# Designing an antibody against a DUF4911 protein

The target was a DUF4911 domain-containing protein from Caldilineaceae, and the sequence used may represent just one domain of it.

Target sequence: MSQGLNCRILVKQHLSDRWAEWFGGLHVQNLPTGEALLFGTVPDHAALYGVLTHMRDLDVQILSVDAIPVDLPEPHADLPAATAGR

The binding site spanned two helical stretches and their neighbouring loops, where aromatic and aliphatic side chains lay among charged ones. The binder was an antibody Fv, made of a heavy and a light variable domain.

Starting design: VH: EVQLVESGGGLVQPGGSLRLSCAASGYSLRYFGMNWVRQAPGKGLEWVGMIAFAIGQTRYNQKFKDRFTISVDKSKNTLYLQMNSLRAEDTAVYYCAREDDFFSEDDRFYWGQGTLVTVSS VL: DIQMTQSPSSLSASVGDRVTITCRASKTIKKYLAWYQQKPGKAPKLLIYSASSLESGVPSRFSGSGSGTDFTLTISSLQPEDFATYYCQQDYSLPLTFGQGTKVEIK

The predicted pose of the binder on its target:
Amino acid sequence: MSQGLNCRILVKQHLSDRWAEWFGGLHVQNLPTGEALLFGTVPDHAALYGVLTHMRDLDVQILSVDAIPVDLPEPHADLPAATAGR
Amino acid sequence: EVQLVESGGGLVQPGGSLRLSCAASGYSLRYFGMNWVRQAPGKGLEWVGMIAFAIGQTRYNQKFKDRFTISVDKSKNTLYLQMNSLRAEDTAVYYCAREDDFFSEDDRFYWGQGTLVTVSS
Amino acid sequence: DIQMTQSPSSLSASVGDRVTITCRASKTIKKYLAWYQQKPGKAPKLLIYSASSLESGVPSRFSGSGSGTDFTLTISSLQPEDFATYYCQQDYSLPLTFGQGTKVEIK
């Protein structure tokens, strides 16, 4: 049985809008301090590991990963909608 | 600056197959999106598809999806275009084009010189 | 798919003329628009990226403007080497698409 995961992934680099879709459809927010926050829901753990594998394959430096099952009573960030891109 | 060399073009009969190659010298393609673009004689430019080199995932112009396959050989730092069931209208110069790297805010295309594919009886 | 429509399809001009080529996208592409120059038998050469940024080594007589759906390439004073075909291209959304081209010919 799999559940959706509400994810927040902080990485050290800004990411281009054109690449956001390659990370599981997660929304990307580039922070003024130079990091990027990827956030949203992926369908299961396999999808999350796929996103992390793509980050590894591109030498994206992961600073933190938080993933919370969709059904848990946990707050999640209200962040701007993902930027459009390829 | 950026050296991309396409090869594998030539004359092929309708219904035939051909594999094009694109190699970079002096640097790794790992951090780049790689594209195929074609231009029929006297015509404009037409995007064929792309691959994220390190990830291996592809996107195609739907016009070609069933007949053309883009792949990479990471150990050879080489991009391929496999073309099957070729038709006369596939006659074109085929270019490979490298994008700016994955972390760049810019997205500029850097083109090879192209390889000619002629599909004729 | 995002259609890119260039205007005009061709034009005749003299050395020294100001030339303006337009490109319209069927949907917003924000700033993700490139301009290329192509001479016969050669690969396209990048002139302008991100709508208005001049590529290194390209003369300053070339300029680009616009955002959203309407974009313009301007050559402020046409030189003999500028007689070529010009293409716009969006790289906002797949499939990537090009304008049909504008041929600039000597008058």
């Amino acid at each position: 049985m799999s559940q959706g995961l509400n994810c927040r992934i902080l990485v050290k680099q800004h990411l281009s809008d054109r690449w956001a879709e390659w990370f599981g459809g997660l929304h990307v927010q580039n922070l003024p301090t130079g990091e990027a926050l990827l956030f949203g829901t992926v369908p299961d753990h396999a999808a999350l590991y796929g996103v992390l594998t793509h980050m590894r394959d591109l030498d994206v430096q992961i600073l933190s990963v938080d993933a919370i099952p969709v059904d848990l009573p946990e707050p999640h960030a209200d962040l701007p909608a993902a930027t459009a891109g390829r | 600056e950026v050296q991309l060399v396409e090869s594998g073009g030539g004359l092929v009969q309708p219904g035939g197959s051909l594999r094009l190659s694109c190699a970079a010298s002096g640097y790794s393609l790992r951090y780049f999106g790689m594209n195929w673009v074609r231009q029929a004689p006297g015509k404009g430019l037409e995007w064929v598809g792309m691959i994220a080199f390190a990830i291996g995932q592809t996107r195609y112009n739907q016009k070609f999806k069933d007949r053309f396959t883009i792949s990479v050989d990471k150990s050879k730092n080489t991009l391929y275009l496999q073309m099957n069931s070729l038709r006369a209208e596939d006659t074109a110069v085929y270019y490979c084009a490298r994008e700016d790297d994955f972390f760049s805010e810019d997205d500029r295309f850097y083109w090879g010189q192209g390889t000619l594919v002629t599909v004729s009886s | 798919d995002i259609q890119m429509t260039q205007s005009p399809s061709s034009l005749s001009a003299s050395v020294g003329d100001r030339v303006t080529i337009t490109c319209r996208a069927s949907k917003t592409i924000k700033k993700y628009l490139a301009w290329y120059q192509q001479k016969p038998g050669k690969a396209p050469k990048l002139l302008i990226y991100s709508a208005s940024s001049l590529e290194s080594g390209v003369p300053s007589r070339f300029s680009g403007s616009g955002s959203g759906t309407d974009f313009t390439l301007t050559i402020s004073s046409l030189q003999p080497e500028d007689f070529a075909t010009y293409y716009c291209q969006q790289d906002y959304s797949l499939p990537l698409t090009f304008g049909q081209g504008t041929k600039v010919e000597i008058k």

Numbering runs sequentially along each chain and follows no antibody scheme. Binder residues are labelled heavy or light, and all others belong to the target. Every structure and binding outcome described here was computed, not measured.

In the starting model, CDR-H3 placed heavy F102 and heavy F103 against a hydrophobic patch that included L15, W19 and L58, while heavy E99 and heavy D107 formed salt bridges with R18. CDR-H2 covered W22 and paired with E21, and CDR-H1 reached D57 and D59. The light chain touched A84 and R86 at the target's C-terminus.

Trial 1. Heavy F102H, in CDR-H3, was predicted to bind about as tightly as the starting design and was not kept. Phenylalanine had packed against W19, F23 and L58, whereas the more polar histidine only grazed Q13, L58 and D59. The pose shifted, and new hydrogen bonds to S16 and W19 may have offset the loss of CDR-H1's polar contacts with D57 and D59.

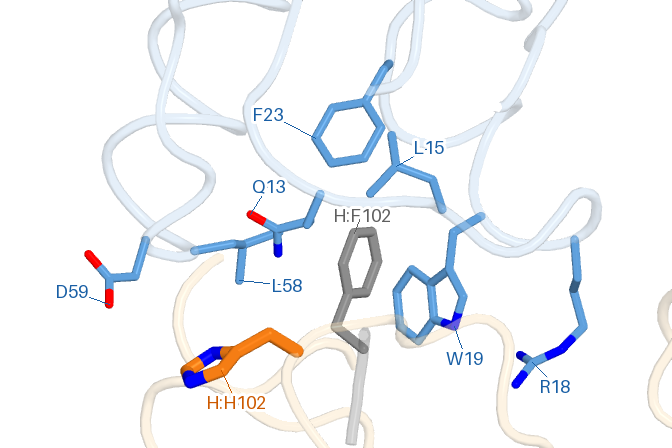
Heavy F102H near target W19, F23 and L58, with the old side chain in gray, the new one in orange and target residues in blue. Each close-up shows one of several predicted models, with close polar atoms joined by dashes; the text goes by what most predictions agree on, which may be fewer bonds.

Trial 2. Heavy F102L left predicted binding about the same, so the starting design stayed. Leucine retained the contacts with W19 and L58, exchanged F23 for L15 and made a backbone hydrogen bond with S16. An aromatic ring therefore seemed dispensable here.

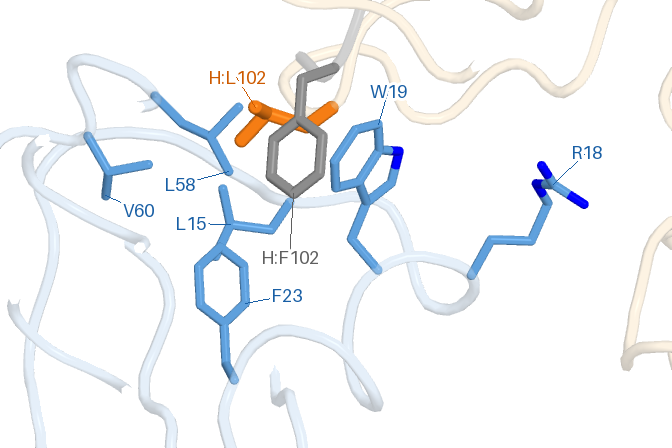
Heavy F102L beside target L15, W19, F23 and L58.

Trial 3. With heavy R59W, in CDR-H2, the antibody was predicted to bind more weakly, and the substitution was dropped. Arginine had formed a salt bridge with E21 while lying against W22. The variant could not be placed reliably, but removing the positive partner of E21 was a plausible cause.

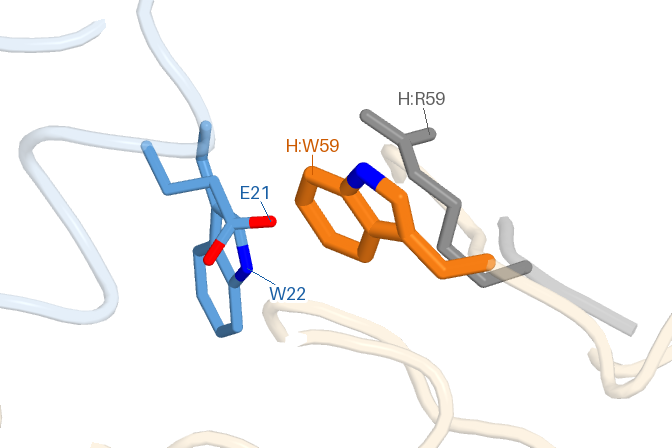
Heavy R59W with target E21 and W22.

Trial 4. Heavy F103I + light Y92W was predicted to bind more weakly and was set aside. The phenylalanine had rested on Q13, L15 and V60, and the CDR-L3 tyrosine on A84. With both changed and no dependable model of the complex, neither substitution could be singled out.

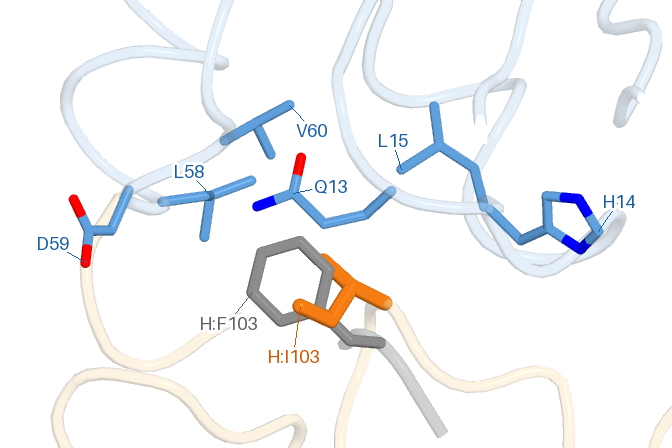
Heavy F103I near target Q13, L15 and V60.

Trial 5. Heavy F103S made little difference to predicted binding and was not adopted. Serine gave up the ring's contacts, touching W19 and making a backbone hydrogen bond with S16 instead. The pose shifted so that light K30 and light Y32 reached D17, perhaps compensating for the polar contacts that CDR-H1 lost.

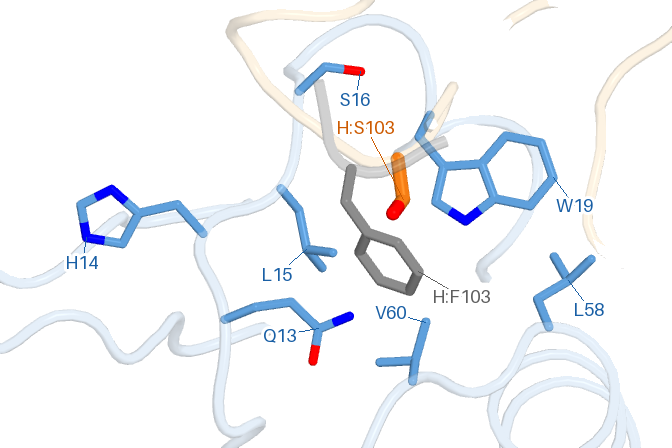
Heavy F103S among target Q13, L15, S16 and W19.

Trial 6. Heavy F103L was predicted to bind more tightly and became the best design so far. Leucine traded Q13, L15 and V60 for W19 and L58, and its backbone bonded to that of S16. In the shifted pose, light K30 formed a salt bridge with D17, while CDR-H1 lost hydrogen bonds. Serine had produced a similar rearrangement without a gain, so leucine's advantage may have come from its larger hydrophobic surface, which also reached L58.

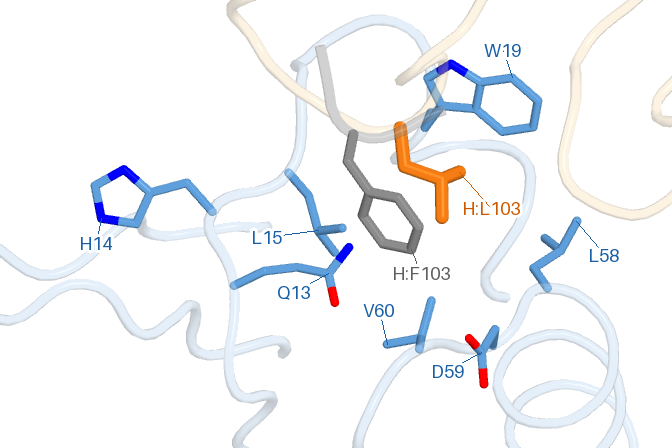
Heavy F103L with target L15, W19, L58 and V60.

Trial 7. Adding heavy A54K + heavy Q57E in CDR-H2 gave a design predicted to bind much more tightly, and both were carried forward with heavy F103L. Alanine had scarcely reached D57, but the long, positive lysine formed a salt bridge with D59. Glutamate preserved glutamine's packing against W22 and its hydrogen bond to H54, and added a hydrogen bond to W22, whose indole NH is a natural partner for a carboxylate. Both changes looked complementary to the target, though their separate contributions were unknown.

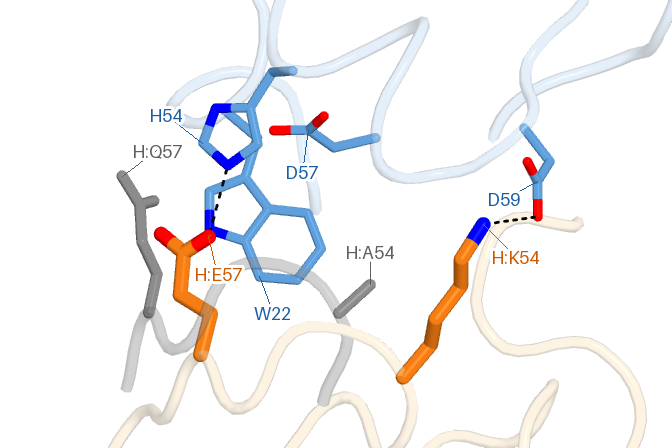
Heavy A54K + heavy Q57E with target W22, H54, D57 and D59.

Trial 8. Heavy S28T, in CDR-H1, was predicted to bind about as tightly as the best design so far and was left out. Neither serine nor threonine made a lasting contact with the target, which fit the lack of effect.

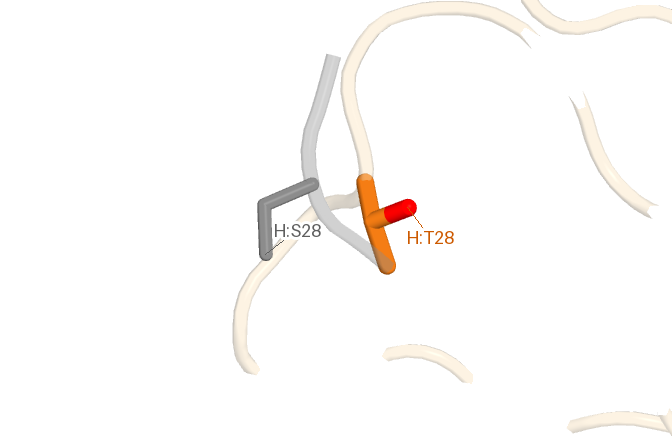
Heavy S28T, with no target residue near enough to show.

Trial 9. Heavy E99R + heavy S104R, both in CDR-H3, was predicted to bind more weakly and was discarded. At heavy position 99, a salt bridge to R18 gave way to a positive charge close to that same residue, along with packing against W19. Heavy position 104 went from brushing H14 and S16 to a backbone hydrogen bond with R18. Charge repulsion was a likely cost, although neither substitution was tested alone.

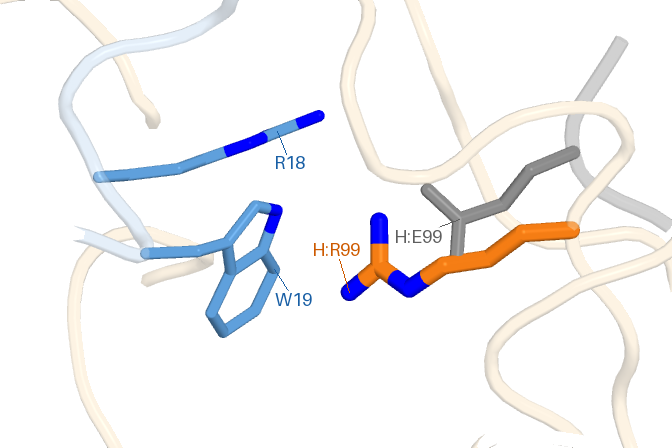
Heavy E99R beside target R18 and W19.

Trial 10. With heavy S104T + light Y32P, the antibody was predicted to bind much more weakly, and neither was kept. Threonine, like the serine before it, only skimmed the target. The CDR-L1 tyrosine had packed against S16 and D17 and hydrogen-bonded to D17, whereas proline held no stable contact. That loss seemed the likelier cause, though the pair could not establish it.

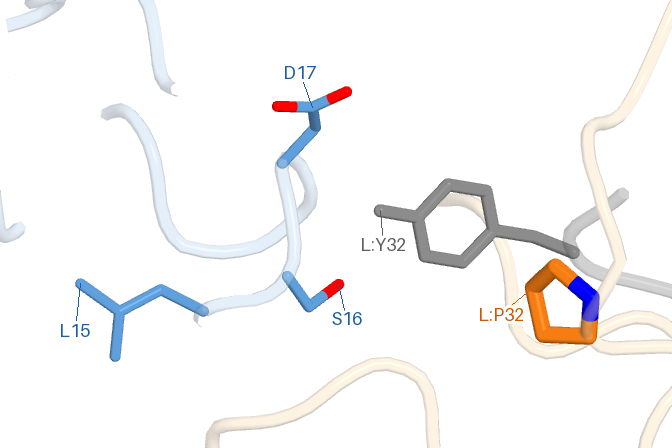
Light Y32P with target L15, S16 and D17.

Trial 11. Light L94N, in CDR-L3, left predicted binding essentially unchanged and was not taken forward. Leucine's packing against R18 and W19 was replaced by a hydrogen bond from asparagine to R18. Meanwhile, heavy D107 lost its salt bridge to R18, so gains and losses may have cancelled.

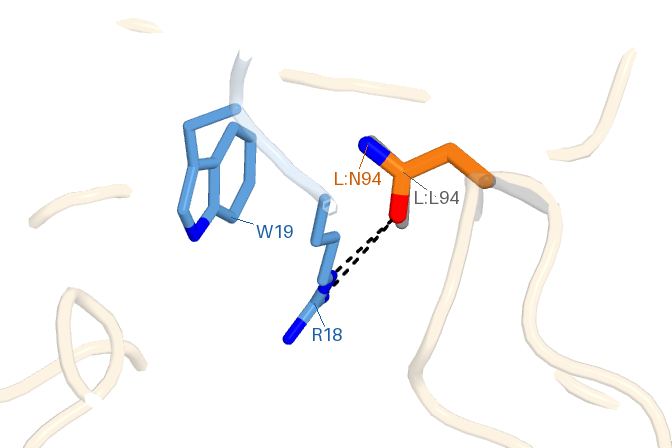
Light L94N next to target R18 and W19.

Trial 12. Heavy R59M was predicted to bind more weakly, so arginine stayed. Methionine lay against W19, E21 and W22 but had no charge to pair with E21. Together with the tryptophan result, this suggested that packing alone could not replace the salt bridge.

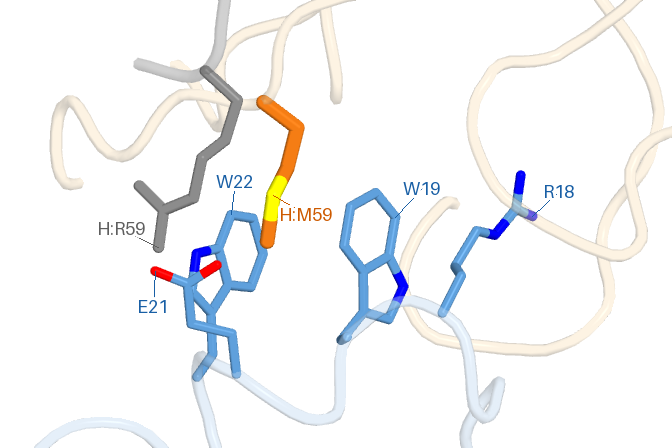
Heavy R59M with target W19, E21 and W22.

Trial 13. For heavy I55L, in CDR-H2, predicted binding held about level, and isoleucine was retained. Isoleucine had touched D57 and L58, while leucine touched W22, H54 and L58. Either branching pattern appeared able to cover L58.

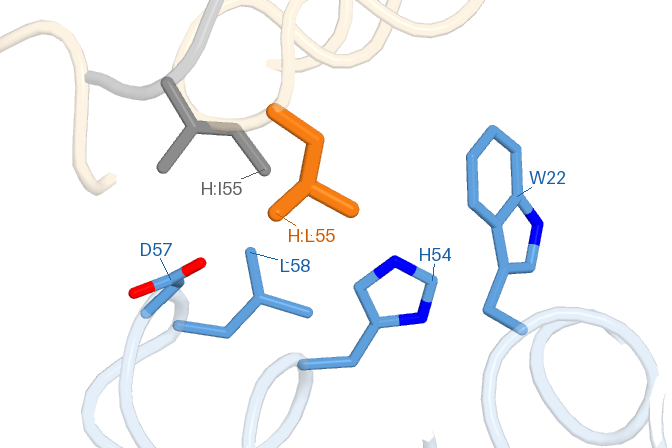
Heavy I55L among target W22, H54, D57 and L58.

Trial 14. Heavy R59F + heavy F102Q was predicted to bind much more weakly and was dropped. The pair removed both the arginine that partnered E21 and a ring that by then rested on W19 and W22. No trustworthy pose emerged, so the new contacts were unknown. The result agreed with the other replacements of heavy R59, but glutamine may have contributed too.

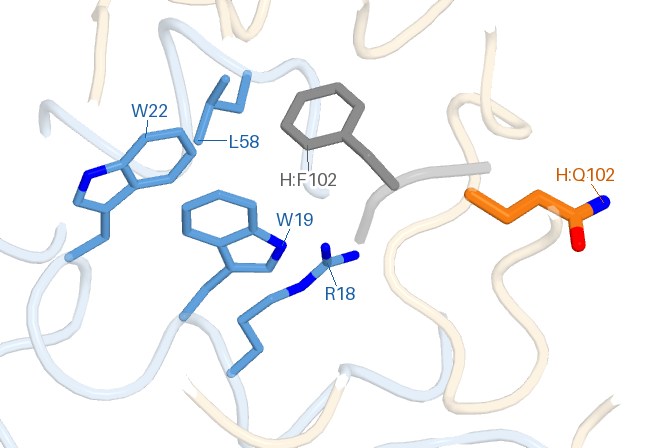
Heavy F102Q, with the variant overlaid on the earlier design's pose, near target R18, W19, W22 and L58.

Trial 15. The variant carrying heavy F102L + heavy E105Y was predicted to bind more weakly and was not kept. Leucine packed against W19 and L58 but lacked the phenylalanine's W22 contact and backbone hydrogen bonds to R18 and W19. Tyrosine still touched H14 but lost glutamate's hydrogen bonds to H14 and N30. Heavy F102L had been neutral alone, which cast suspicion on the tyrosine, although that test preceded the change of pose.

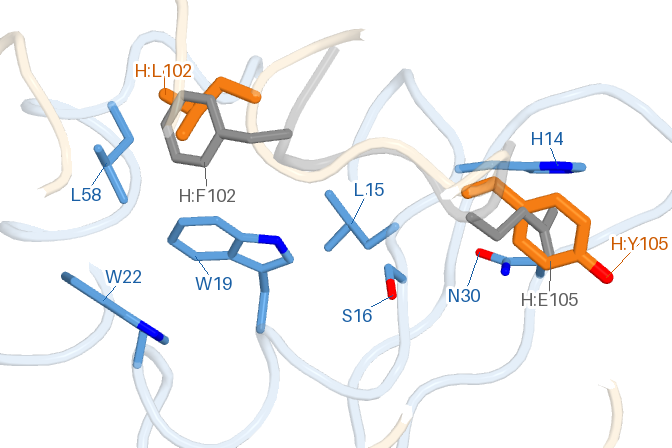
Heavy F102L + heavy E105Y with target H14, W19, W22, N30 and L58.

Trial 16. Light K30R + light L94Q was predicted to bind much more weakly and was set aside. Lysine had formed a salt bridge with D17, and leucine had lain against R18 and W19. The variant had no reliable pose, and the old contacts did not explain so large a drop, since arginine preserved the charge and another amide had been tolerated at light position 94.

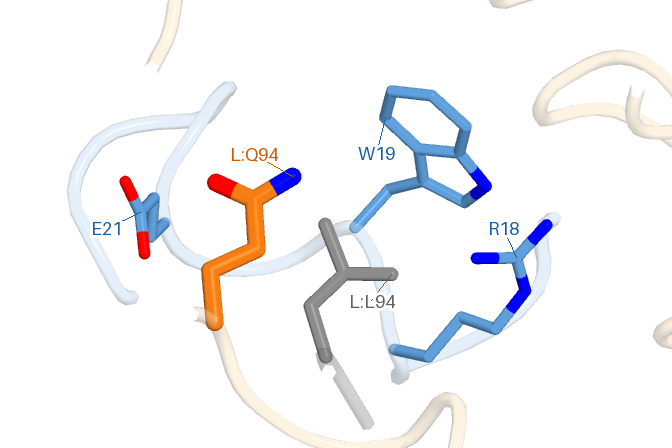
Light L94Q near target R18, W19 and E21.

Trial 17. With light Y32I alone, the antibody was predicted to bind much more weakly, so tyrosine remained. The complex could not be modelled with confidence. Isoleucine, like proline, lacks both a flat ring and a hydroxyl, suggesting that tyrosine's combination of packing and hydrogen bonding around S16 and D17 mattered.

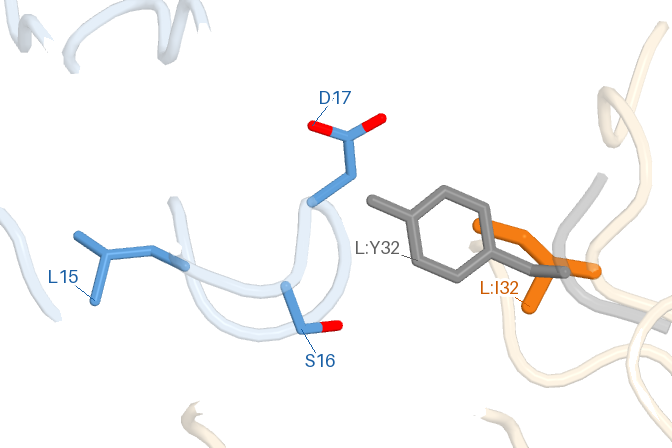
Light Y32I beside target L15, S16 and D17.

Trial 18. Heavy F102H + light L94N was predicted to bind more tightly, and both were kept. Histidine gave up phenylalanine's contacts with R18, W19 and W22 for a backbone hydrogen bond to Q13. Asparagine lost leucine's contact with W19 but both packed against and hydrogen-bonded to R18. Elsewhere, heavy M50 gained packing against W22 and heavy A52 against W19, while heavy E57 lost hold of W22. Each substitution had been neutral alone, though histidine was tested on the starting design, so the gain may have depended on their pairing or on the intervening changes.

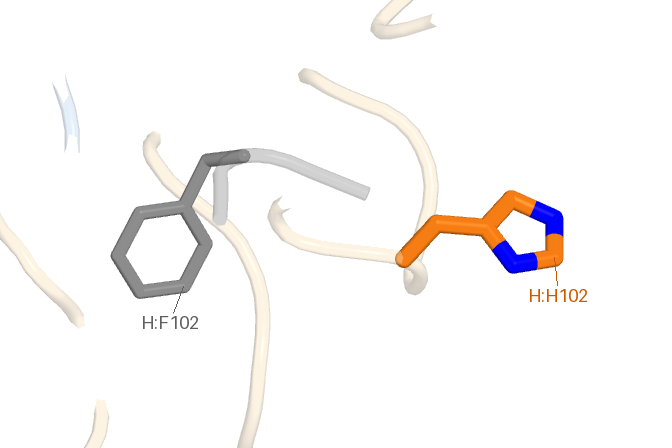
Heavy F102H, with the earlier binder overlaid on the variant's pose and no target residue near enough to show.

The best design overall came from trial 18 and carried heavy A54K + heavy Q57E + heavy F102H + heavy F103L + light L94N. It was predicted to bind much more tightly than the starting design, with moderate confidence in the modelled interface.

Final design: VH: EVQLVESGGGLVQPGGSLRLSCAASGYSLRYFGMNWVRQAPGKGLEWVGMIAFKIGETRYNQKFKDRFTISVDKSKNTLYLQMNSLRAEDTAVYYCAREDDHLSEDDRFYWGQGTLVTVSS VL: DIQMTQSPSSLSASVGDRVTITCRASKTIKKYLAWYQQKPGKAPKLLIYSASSLESGVPSRFSGSGSGTDFTLTISSLQPEDFATYYCQQDYSNPLTFGQGTKVEIK

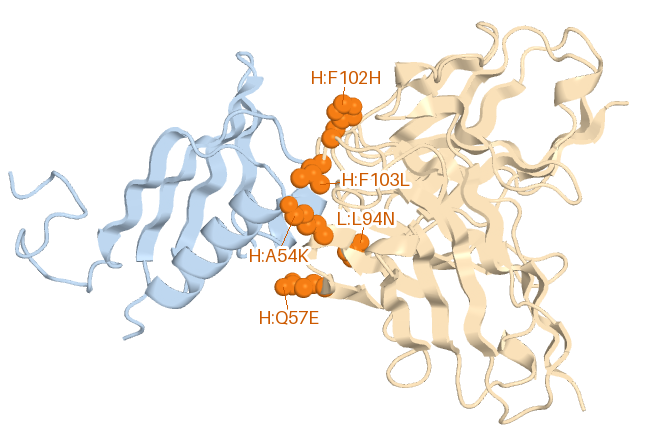
The whole final complex, with the target in pale blue, the binder in pale orange and side chains that differ from the start as orange spheres.

Against this target, the predictions favored a hydrophobic centre surrounded by matched charges and hydrogen bonds. Leucine at heavy position 103 covered L15, W19 and L58 while its backbone bonded to S16. Heavy M50 and heavy A52 lay against W19 and W22, and either isoleucine or leucine served at heavy position 55.

Around that centre, the favored arrangement gave R18 acidic partners in heavy E99 and heavy D107, and met E21 with heavy R59. D17 was held by the charge of light K30 and the ring and hydroxyl of light Y32, while heavy E105 hydrogen-bonded to H14. Heavy K54 with heavy E57, facing the stretch from H54 to D59, was favored as a pair, as was heavy H102 with light N94.

The predictions argued most clearly against replacing light Y32 with a nonpolar, nonaromatic residue or exchanging heavy R59 for a hydrophobic one. More tentatively, because the evidence came from paired substitutions, they disfavored placing a positive charge beside R18, giving up the hydrogen bonds of heavy E105, and the combinations heavy F103I + light Y92W and light K30R + light L94Q.